# Shaping a minibinder against a Bacteroidota peptidase-domain protein

The target was a peptidase S24/S26A/S26B/S26C domain-containing protein from Bacteroidota, possibly just one domain of it: MEKKILSKRIIPNDLFFEQVKERLNAGQKVKIPVAGKSMEPFLQNGDLVVLKKFEEKDLINGKIVLAYFNNAYVLHRIVKIKKGLVTLAGDGNIQQVEIISNKDILAVVVSAYRGENELNINTLLGQIWYKLRIVRAVYNKIFGIK

The starting design was a 73-residue minibinder: DEFTEEEKEALNEAFDAMFSVEPIPGVKVDPYPTYDDDGNEIAAVRVTRGKREMVLYFPDNNKFEFEEYELDD

A model of the two together, with the target as the first chain:
Amino acid sequence: MEKKILSKRIIPNDLFFEQVKERLNAGQKVKIPVAGKSMEPFLQNGDLVVLKKFEEKDLINGKIVLAYFNNAYVLHRIVKIKKGLVTLAGDGNIQQVEIISNKDILAVVVSAYRGENELNINTLLGQIWYKLRIVRAVYNKIFGIK
Amino acid sequence: DEFTEEEKEALNEAFDAMFSVEPIPGVKVDPYPTYDDDGNEIAAVRVTRGKREMVLYFPDNNKFEFEEYELDD
């Protein structure tokens, strides 16, 4: 079956996330794909996450959030909360973190899917995984993983 | 902005379909397997309604691409 090309465009980063914010602000949940490997092993490239607007009650260690950091958006886990500062880390990261204000958090992940299968985004498991980062660092050094 | 009105409508339609937790009648949303020149998998979503097909590509968290096609017969 032939296809006629109607349009090919690069979507400005701000345009995409503005559309996400608009729907979250209207009280809607928003489903987006995960891009990249920073949330392995819990989320993989192409997984789907369902977002809701971030509320003060969601400020809990282990929650996965969409947040603004360094002129970009990251989908990472809350690993530390201290006096108005929130530390985020991708589950696949050993040492890299993002330190932000809670006002920079747009959304919290409420469910995640790989195909039809719902994924376990349990906050406890994510916290344990982060706390084991020293063990993971030793493993990666032995096997040459960066 | 350099998008035409038709392109803006198509893009908003694709966003609505992809973002929606509930299926939209008459609209299919499917994973779209694709790879870059280095063989790395690119996350992508295909939205189909009738003879219209739209694809959204997410090569990384902050670079997005959009394609729209019309299917023959």

The site had two main parts. The target's N-terminal strand, from E2 to I11, paired with the binder's fourth strand. Next to it, a target helix bearing F16, Q19, V20 and R23 joined the V30–P33 strand to form a largely nonpolar patch, which met the binder's helix. Target loops around K37 and N45 lay at the rim.

All structures and outcomes here were computed, with a model's score for the interface standing in for any measurement of binding. Mutations always refer to the binder, and each variant was built on and compared with the current lead, initially the starting design.

## The nonpolar patch and its rim

N12Q/F64L left predicted affinity about the same, and the starting design remained the current lead. In the binder's helix, Q12 gained a hydrogen bond to target Q19. On the fourth strand, leucine kept the backbone pairing with target I11 and the packing on I11 and F16, but no longer reached N13 or F17. Gain and loss may have offset each other.

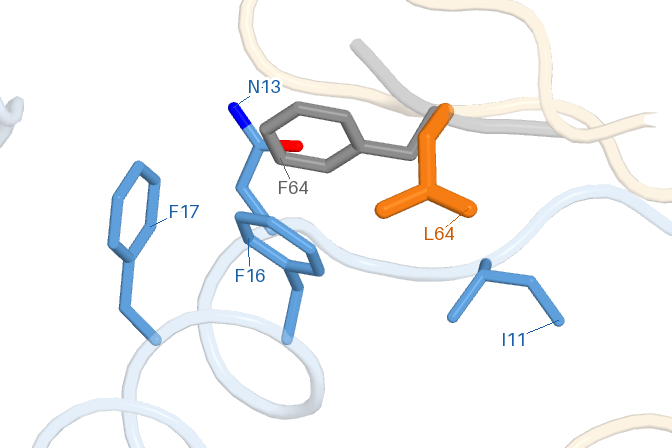
F64L is shown with target I11, N13, F16 and F17, with the old side chain gray, the new one orange and target residues blue, as in all close-ups. Only one of the repeated predictions is pictured each time, with dashes for its possible hydrogen bonds; the discussion ignores those that don't recur across predictions.

D16F/F58P was predicted to weaken binding severely, and the model could not place the binder reliably. Binder D16 had formed a salt bridge with target R23, while F58 had rested on target F16 and P33. Phenylalanine cannot replace a charge, and proline fits poorly within a strand, so either mutation could have been responsible.

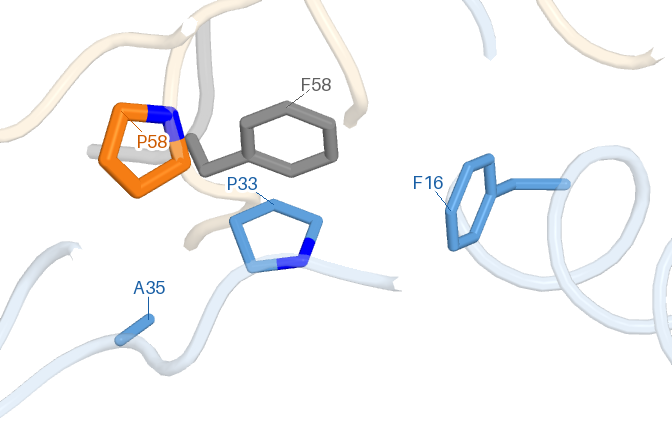
F58P is shown with target F16, P33 and A35.

E41D/K63T was superior by the score and became the current lead. On the second strand, E41 had made a backbone hydrogen bond to target N45; the shorter aspartate lay against N45 and K37 and formed a salt bridge with the lysine. K63 had lacked a lasting contact, whereas threonine, a branched residue well suited to strands, packed against target I10 and I11. Both plausibly helped.

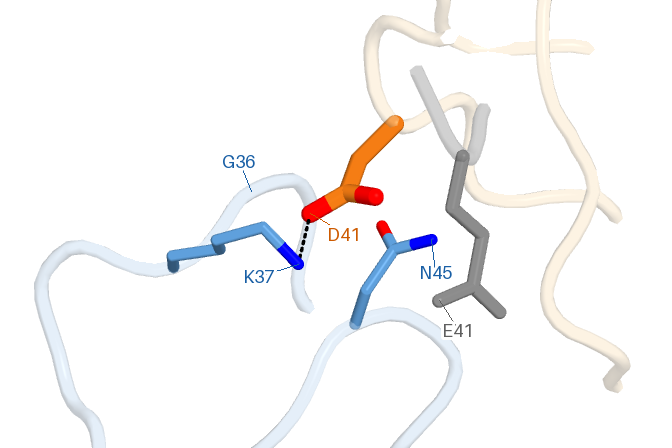
E41D is shown with target G36, K37 and N45, with the old binder laid onto the new pose.

F3L/P31D made no appreciable difference to predicted binding and was not kept. In the binder's N-terminal loop, leucine covered target R9 and I11 as phenylalanine had. On the first strand, aspartate took over proline's contact with target L48. Neither ring appeared essential.

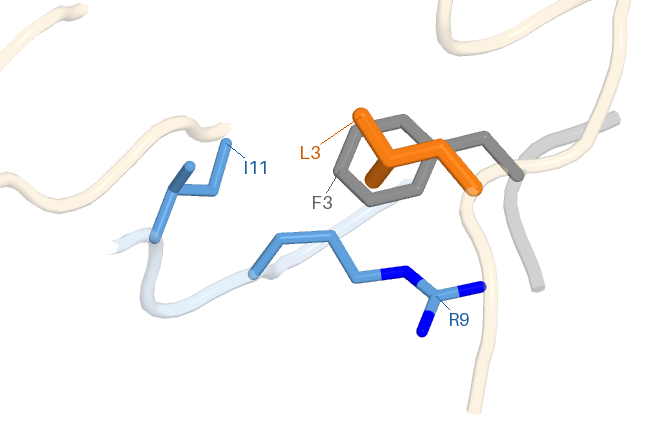
F3L is shown with target R9 and I11.

With D16H/P31Q/F64M, predicted affinity decreased. Histidine only grazed target R23, giving up the salt bridge. Methionine still touched target I11 and F16 but lost the contacts with P12 and N13. Q31 added hydrogen bonds to the backbone of target G46 and G115, apparently too little compensation.

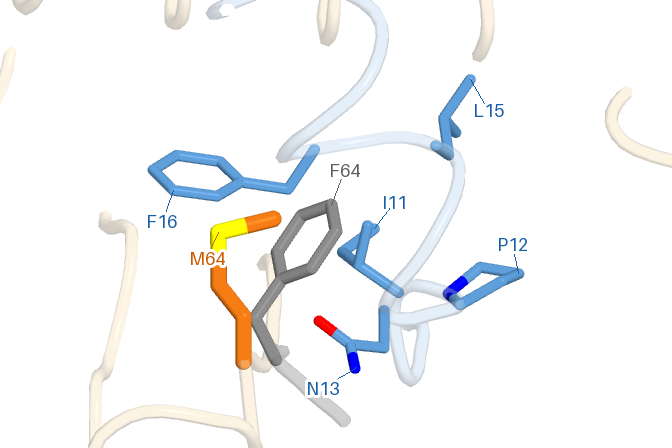
F64M is shown with target I11, P12, N13, L15 and F16.

## The paired strands and neighboring loops

E2P/N62R/D72S was predicted to boost binding, and it took over as the current lead, carrying D41 and T63 with it. P2 preserved the backbone hydrogen bond to target R9. In the loop before the fourth strand, R62 kept its backbone pairing with target N13 and added a hydrogen bond to the backbone of N71.

Near the binder's C-terminus, D72 had scarcely met target M1 and E2, whereas serine hydrogen-bonded to the backbone of E2. Removing an acid beside that glutamate may have let the strands pair to the end, though no mutation here was tested alone.

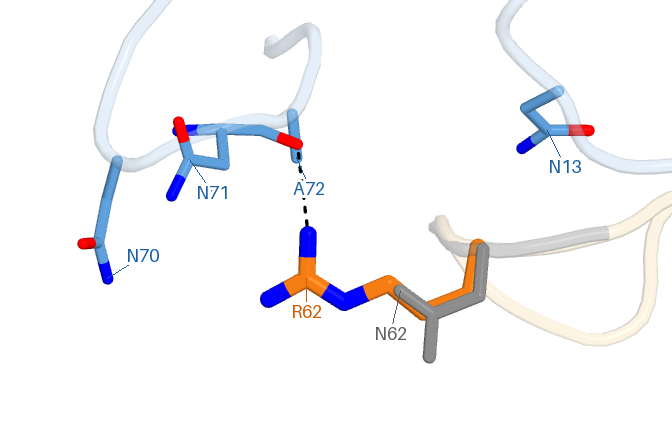
N62R is shown with target N13, N70, N71 and A72.

D1L/D41W/E67Q proved inferior by the score. Two salt bridges disappeared, from binder D1 to target R9 and from D41 to target K37. Tryptophan still touched target N45, but binder I42 and A43 lost their backbone hydrogen bonds to it. Q67 lay against target K8 much as glutamate had. Removing three acids beside basic residues was the likely cost.

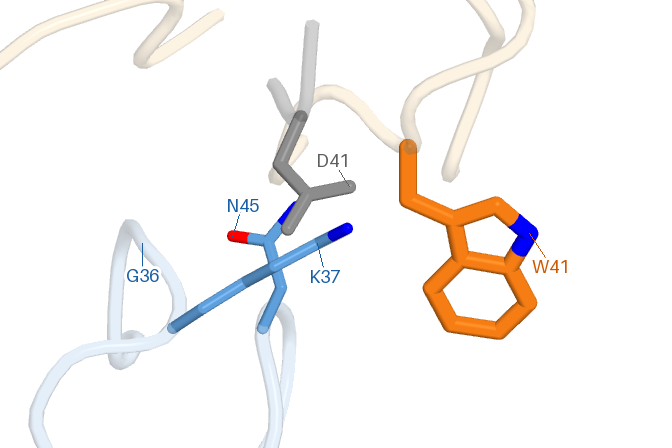
D41W is shown with target G36, K37 and N45.

T4P/L11M/F66Y was predicted to diminish binding. Proline in the N-terminal loop stayed as marginal to target R9 as threonine had been, and methionine in the helix still met target I11. Y66 kept its backbone pairing with target R9 and added packing on S7. Small losses elsewhere, including binder F15's contact with target L15, offered no clear explanation.

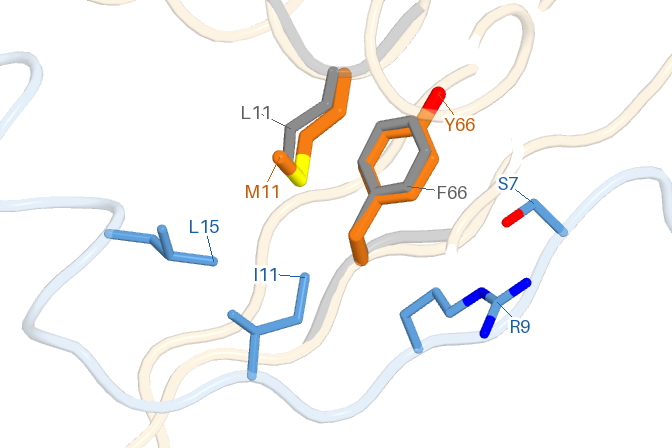
F66Y and L11M are shown with target S7, R9, I11 and L15.

For F15H/R62Y/S72Y, predicted affinity decreased sharply. In the helix, F15 had spanned target L15, F16 and Q19; the more polar histidine reached only F16. Y62 turned toward target F17 and P33, abandoning the hydrogen bonds to N13 and N71. Y72 stayed paired with target E2 and added packing along E2–K4, which seemingly could not offset those losses.

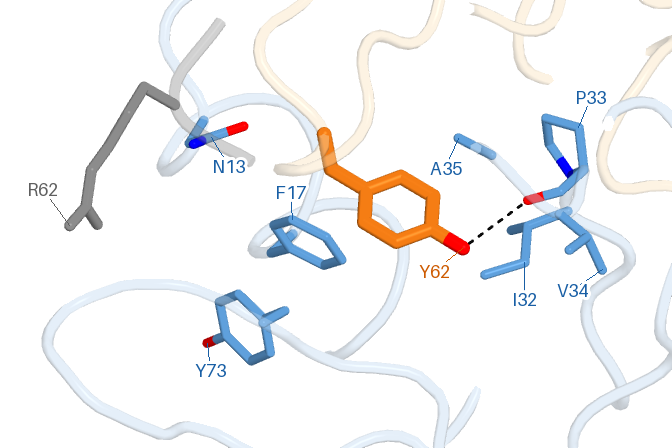
R62Y is shown with target N13, F17, P33 and their neighbors, with the old binder laid onto the new pose.

D41E/A43P/F66L was far inferior by the score. Restoring glutamate brought back the backbone hydrogen bond to target N45 but forfeited the K37 salt bridge. Proline, which has no backbone NH, lost alanine's hydrogen bond to N45 and may have distorted the second strand. L66 remained paired with target R9, although nearby binder D1 and E7 lost polar contacts.

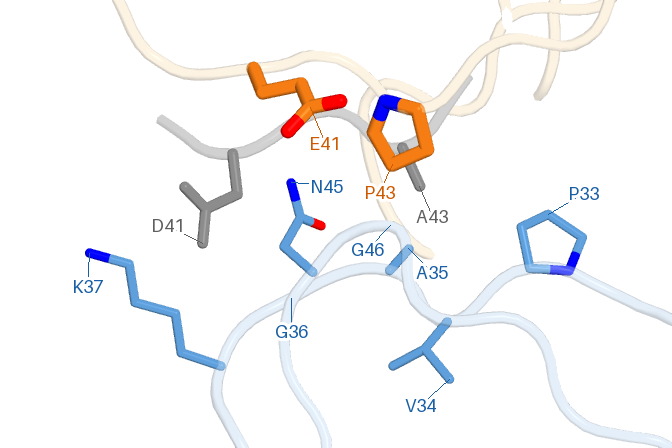
A43P and D41E are shown with target A35, G36, K37, N45 and G46.

E7D/N12R/P31R was predicted to weaken binding. In the helix, the shorter D7 retained the hydrogen bond to target S7 and the salt bridge to R9, but no longer packed on S7. R12 merely brushed target R23, a like charge, and R31 gave up the contact with target L48. Thinner packing, including the loss of binder L11's contact with target I11, may have contributed.

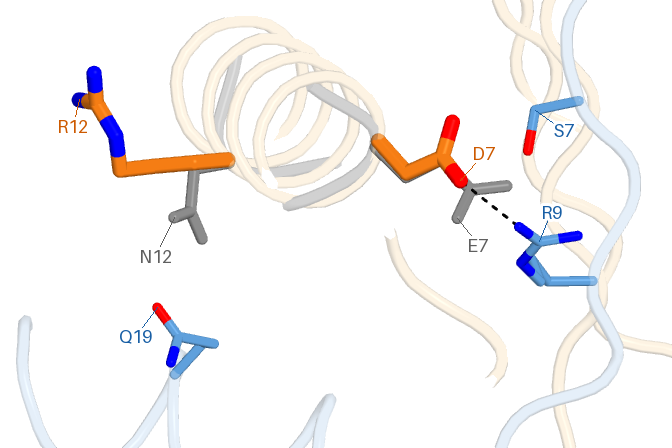
E7D and N12R are shown with target S7, R9 and Q19.

## Around the target's F16 and P33

With F15M/F64M/F66P, predicted affinity decreased steeply and the binder shifted position. M15 traded target L15, F16 and Q19 for I11. Positions 64 and 66 lost their backbone pairing with target I11 and R9 and ended up near S38. Proline cannot donate a backbone hydrogen bond and probably broke the strand pairing, since methionine at 64 had preserved it in an earlier variant.

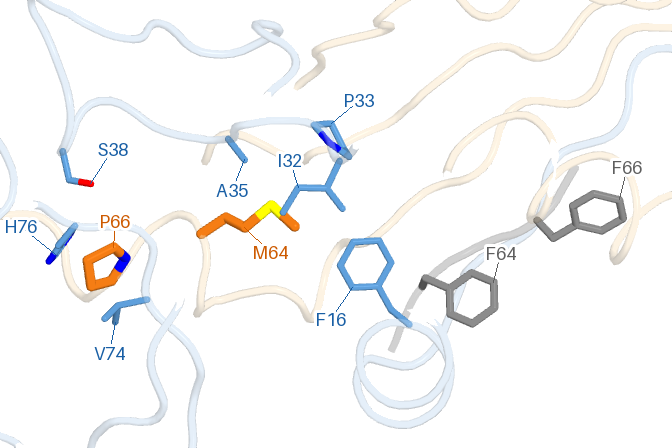
F64M and F66P are shown with target F16, P33, A35 and S38, with the old binder laid onto the new pose.

P31F/Y32L/F64W was predicted to diminish binding greatly. F31 added packing on target K31 and P33, while position 32, only loosely near target G46 before, had no lasting contact. W64 still met target I11, N13 and F16 but lost P12. Binder F15 also left target L15, and binder M18 left target P33, suggesting that the larger rings displaced their neighbors.

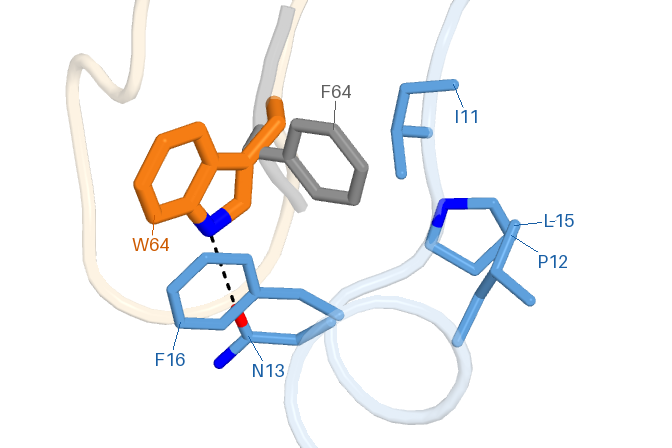
F64W is shown with target I11, P12, N13, L15 and F16.

V21F/A43V/F58W likewise came out far inferior by the score. In the loop after the helix, F21 exchanged target K29 for V50 and Y113. V43 touched target P33 and A35 but lost the backbone hydrogen bond to N45. W58 stayed on target F16 and P33 and added a hydrogen bond to N13. Binder M18 again lost target P33, so crowding was a plausible cause.

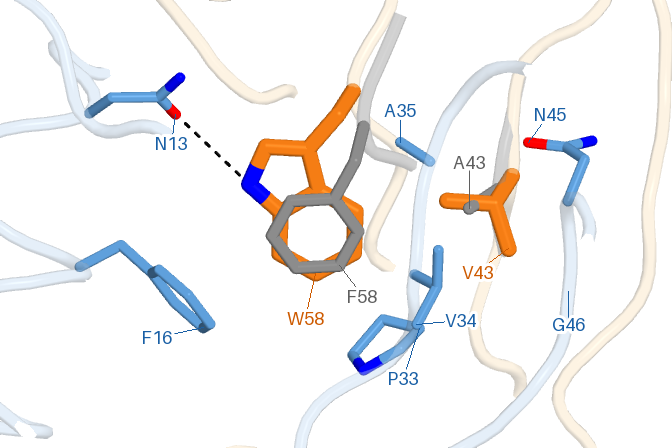
A43V and F58W are shown with target N13, F16, P33, A35 and N45.

F19E/P33Y was predicted to weaken binding markedly. At the end of the helix, F19 had nestled among target F16, Q19, V20, R23, V30 and I32. Glutamate kept the backbone pairing with target K31 and gained a salt bridge to R23, but packed only against R23 and V30. The new charge pair probably could not repay the lost nonpolar burial. On the first strand, Y33 also lost most of proline's contact with target N45.

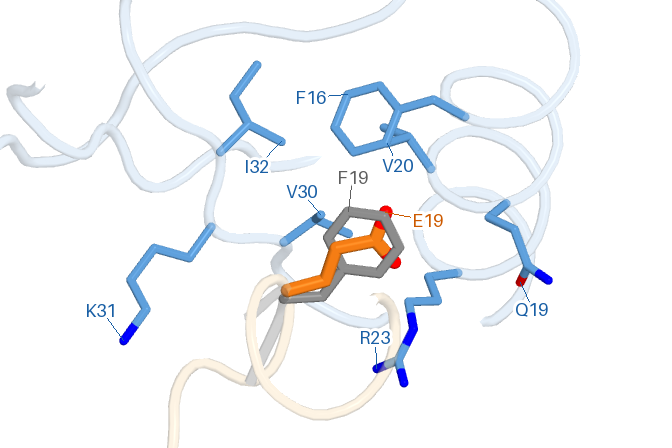
F19E is shown with target F16, Q19, V20, R23, V30, K31 and I32.

M18L/F19P/R52I was far inferior by the score, and no dependable binding mode emerged. M18 had covered target F16 and P33, while R52, on the third strand, had hardly reached target L6. F19P was the likeliest cause, because it removed the ring from its pocket and put a proline where the backbone had paired with target K31.

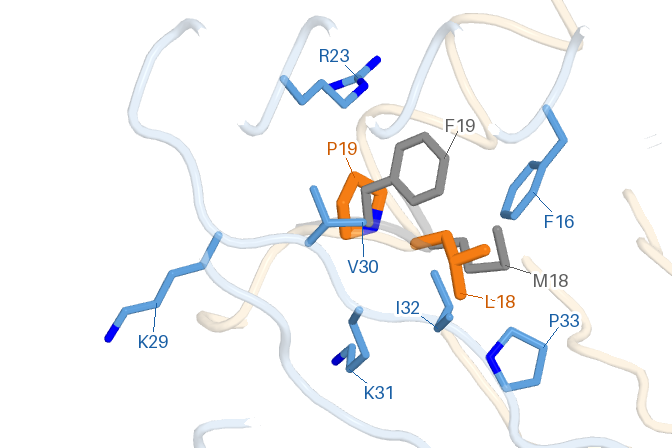
F19P and M18L are shown with target F16, R23, V30, K31, I32 and P33.

## What the target wants

The best design overall carried E2P/E41D/N62R/K63T/D72S. It was superior to the start by the score, and its interface was predicted with confidence: DPFTEEEKEALNEAFDAMFSVEPIPGVKVDPYPTYDDDGNDIAAVRVTRGKREMVLYFPDNRTFEFEEYELSD

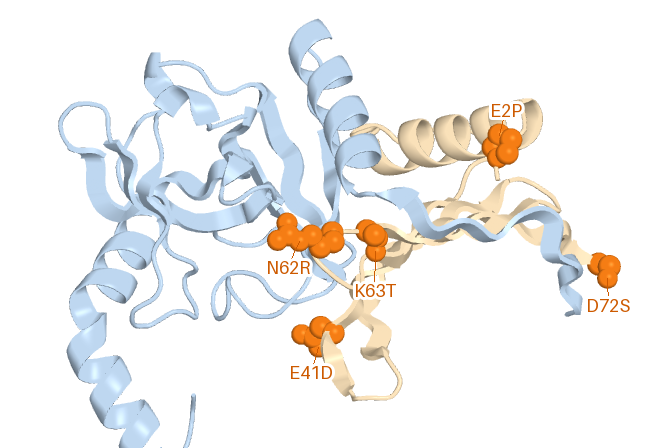
The whole final complex is shown with the target pale blue, the binder pale orange and the side chains that differ from the start as orange spheres.

Because the mutations came in groups, lessons about single positions remained inferences. The predictions favored unbroken backbone pairing from binder positions 64 to 72 along the target's N-terminal strand. They also favored a closely fitted nonpolar cluster around target F16, made of binder F15, M18, F19, F58 and F64, with leucine a possible substitute at 64.

At the rim, they favored binder acids facing target bases: D1 and E7 at R9, D16 at R23 and the short D41 at K37. The preferred design also had a small alanine at 43 beside target N45, arginine at 62 reaching target N71, threonine at 63 against target I10 and I11, and a neutral serine at 72 beside target E2.

The predictions argued against proline where the backbone must pair, polar replacements for F15 or F19, tryptophan in the crowded cluster, and the removal of acids that form salt bridges.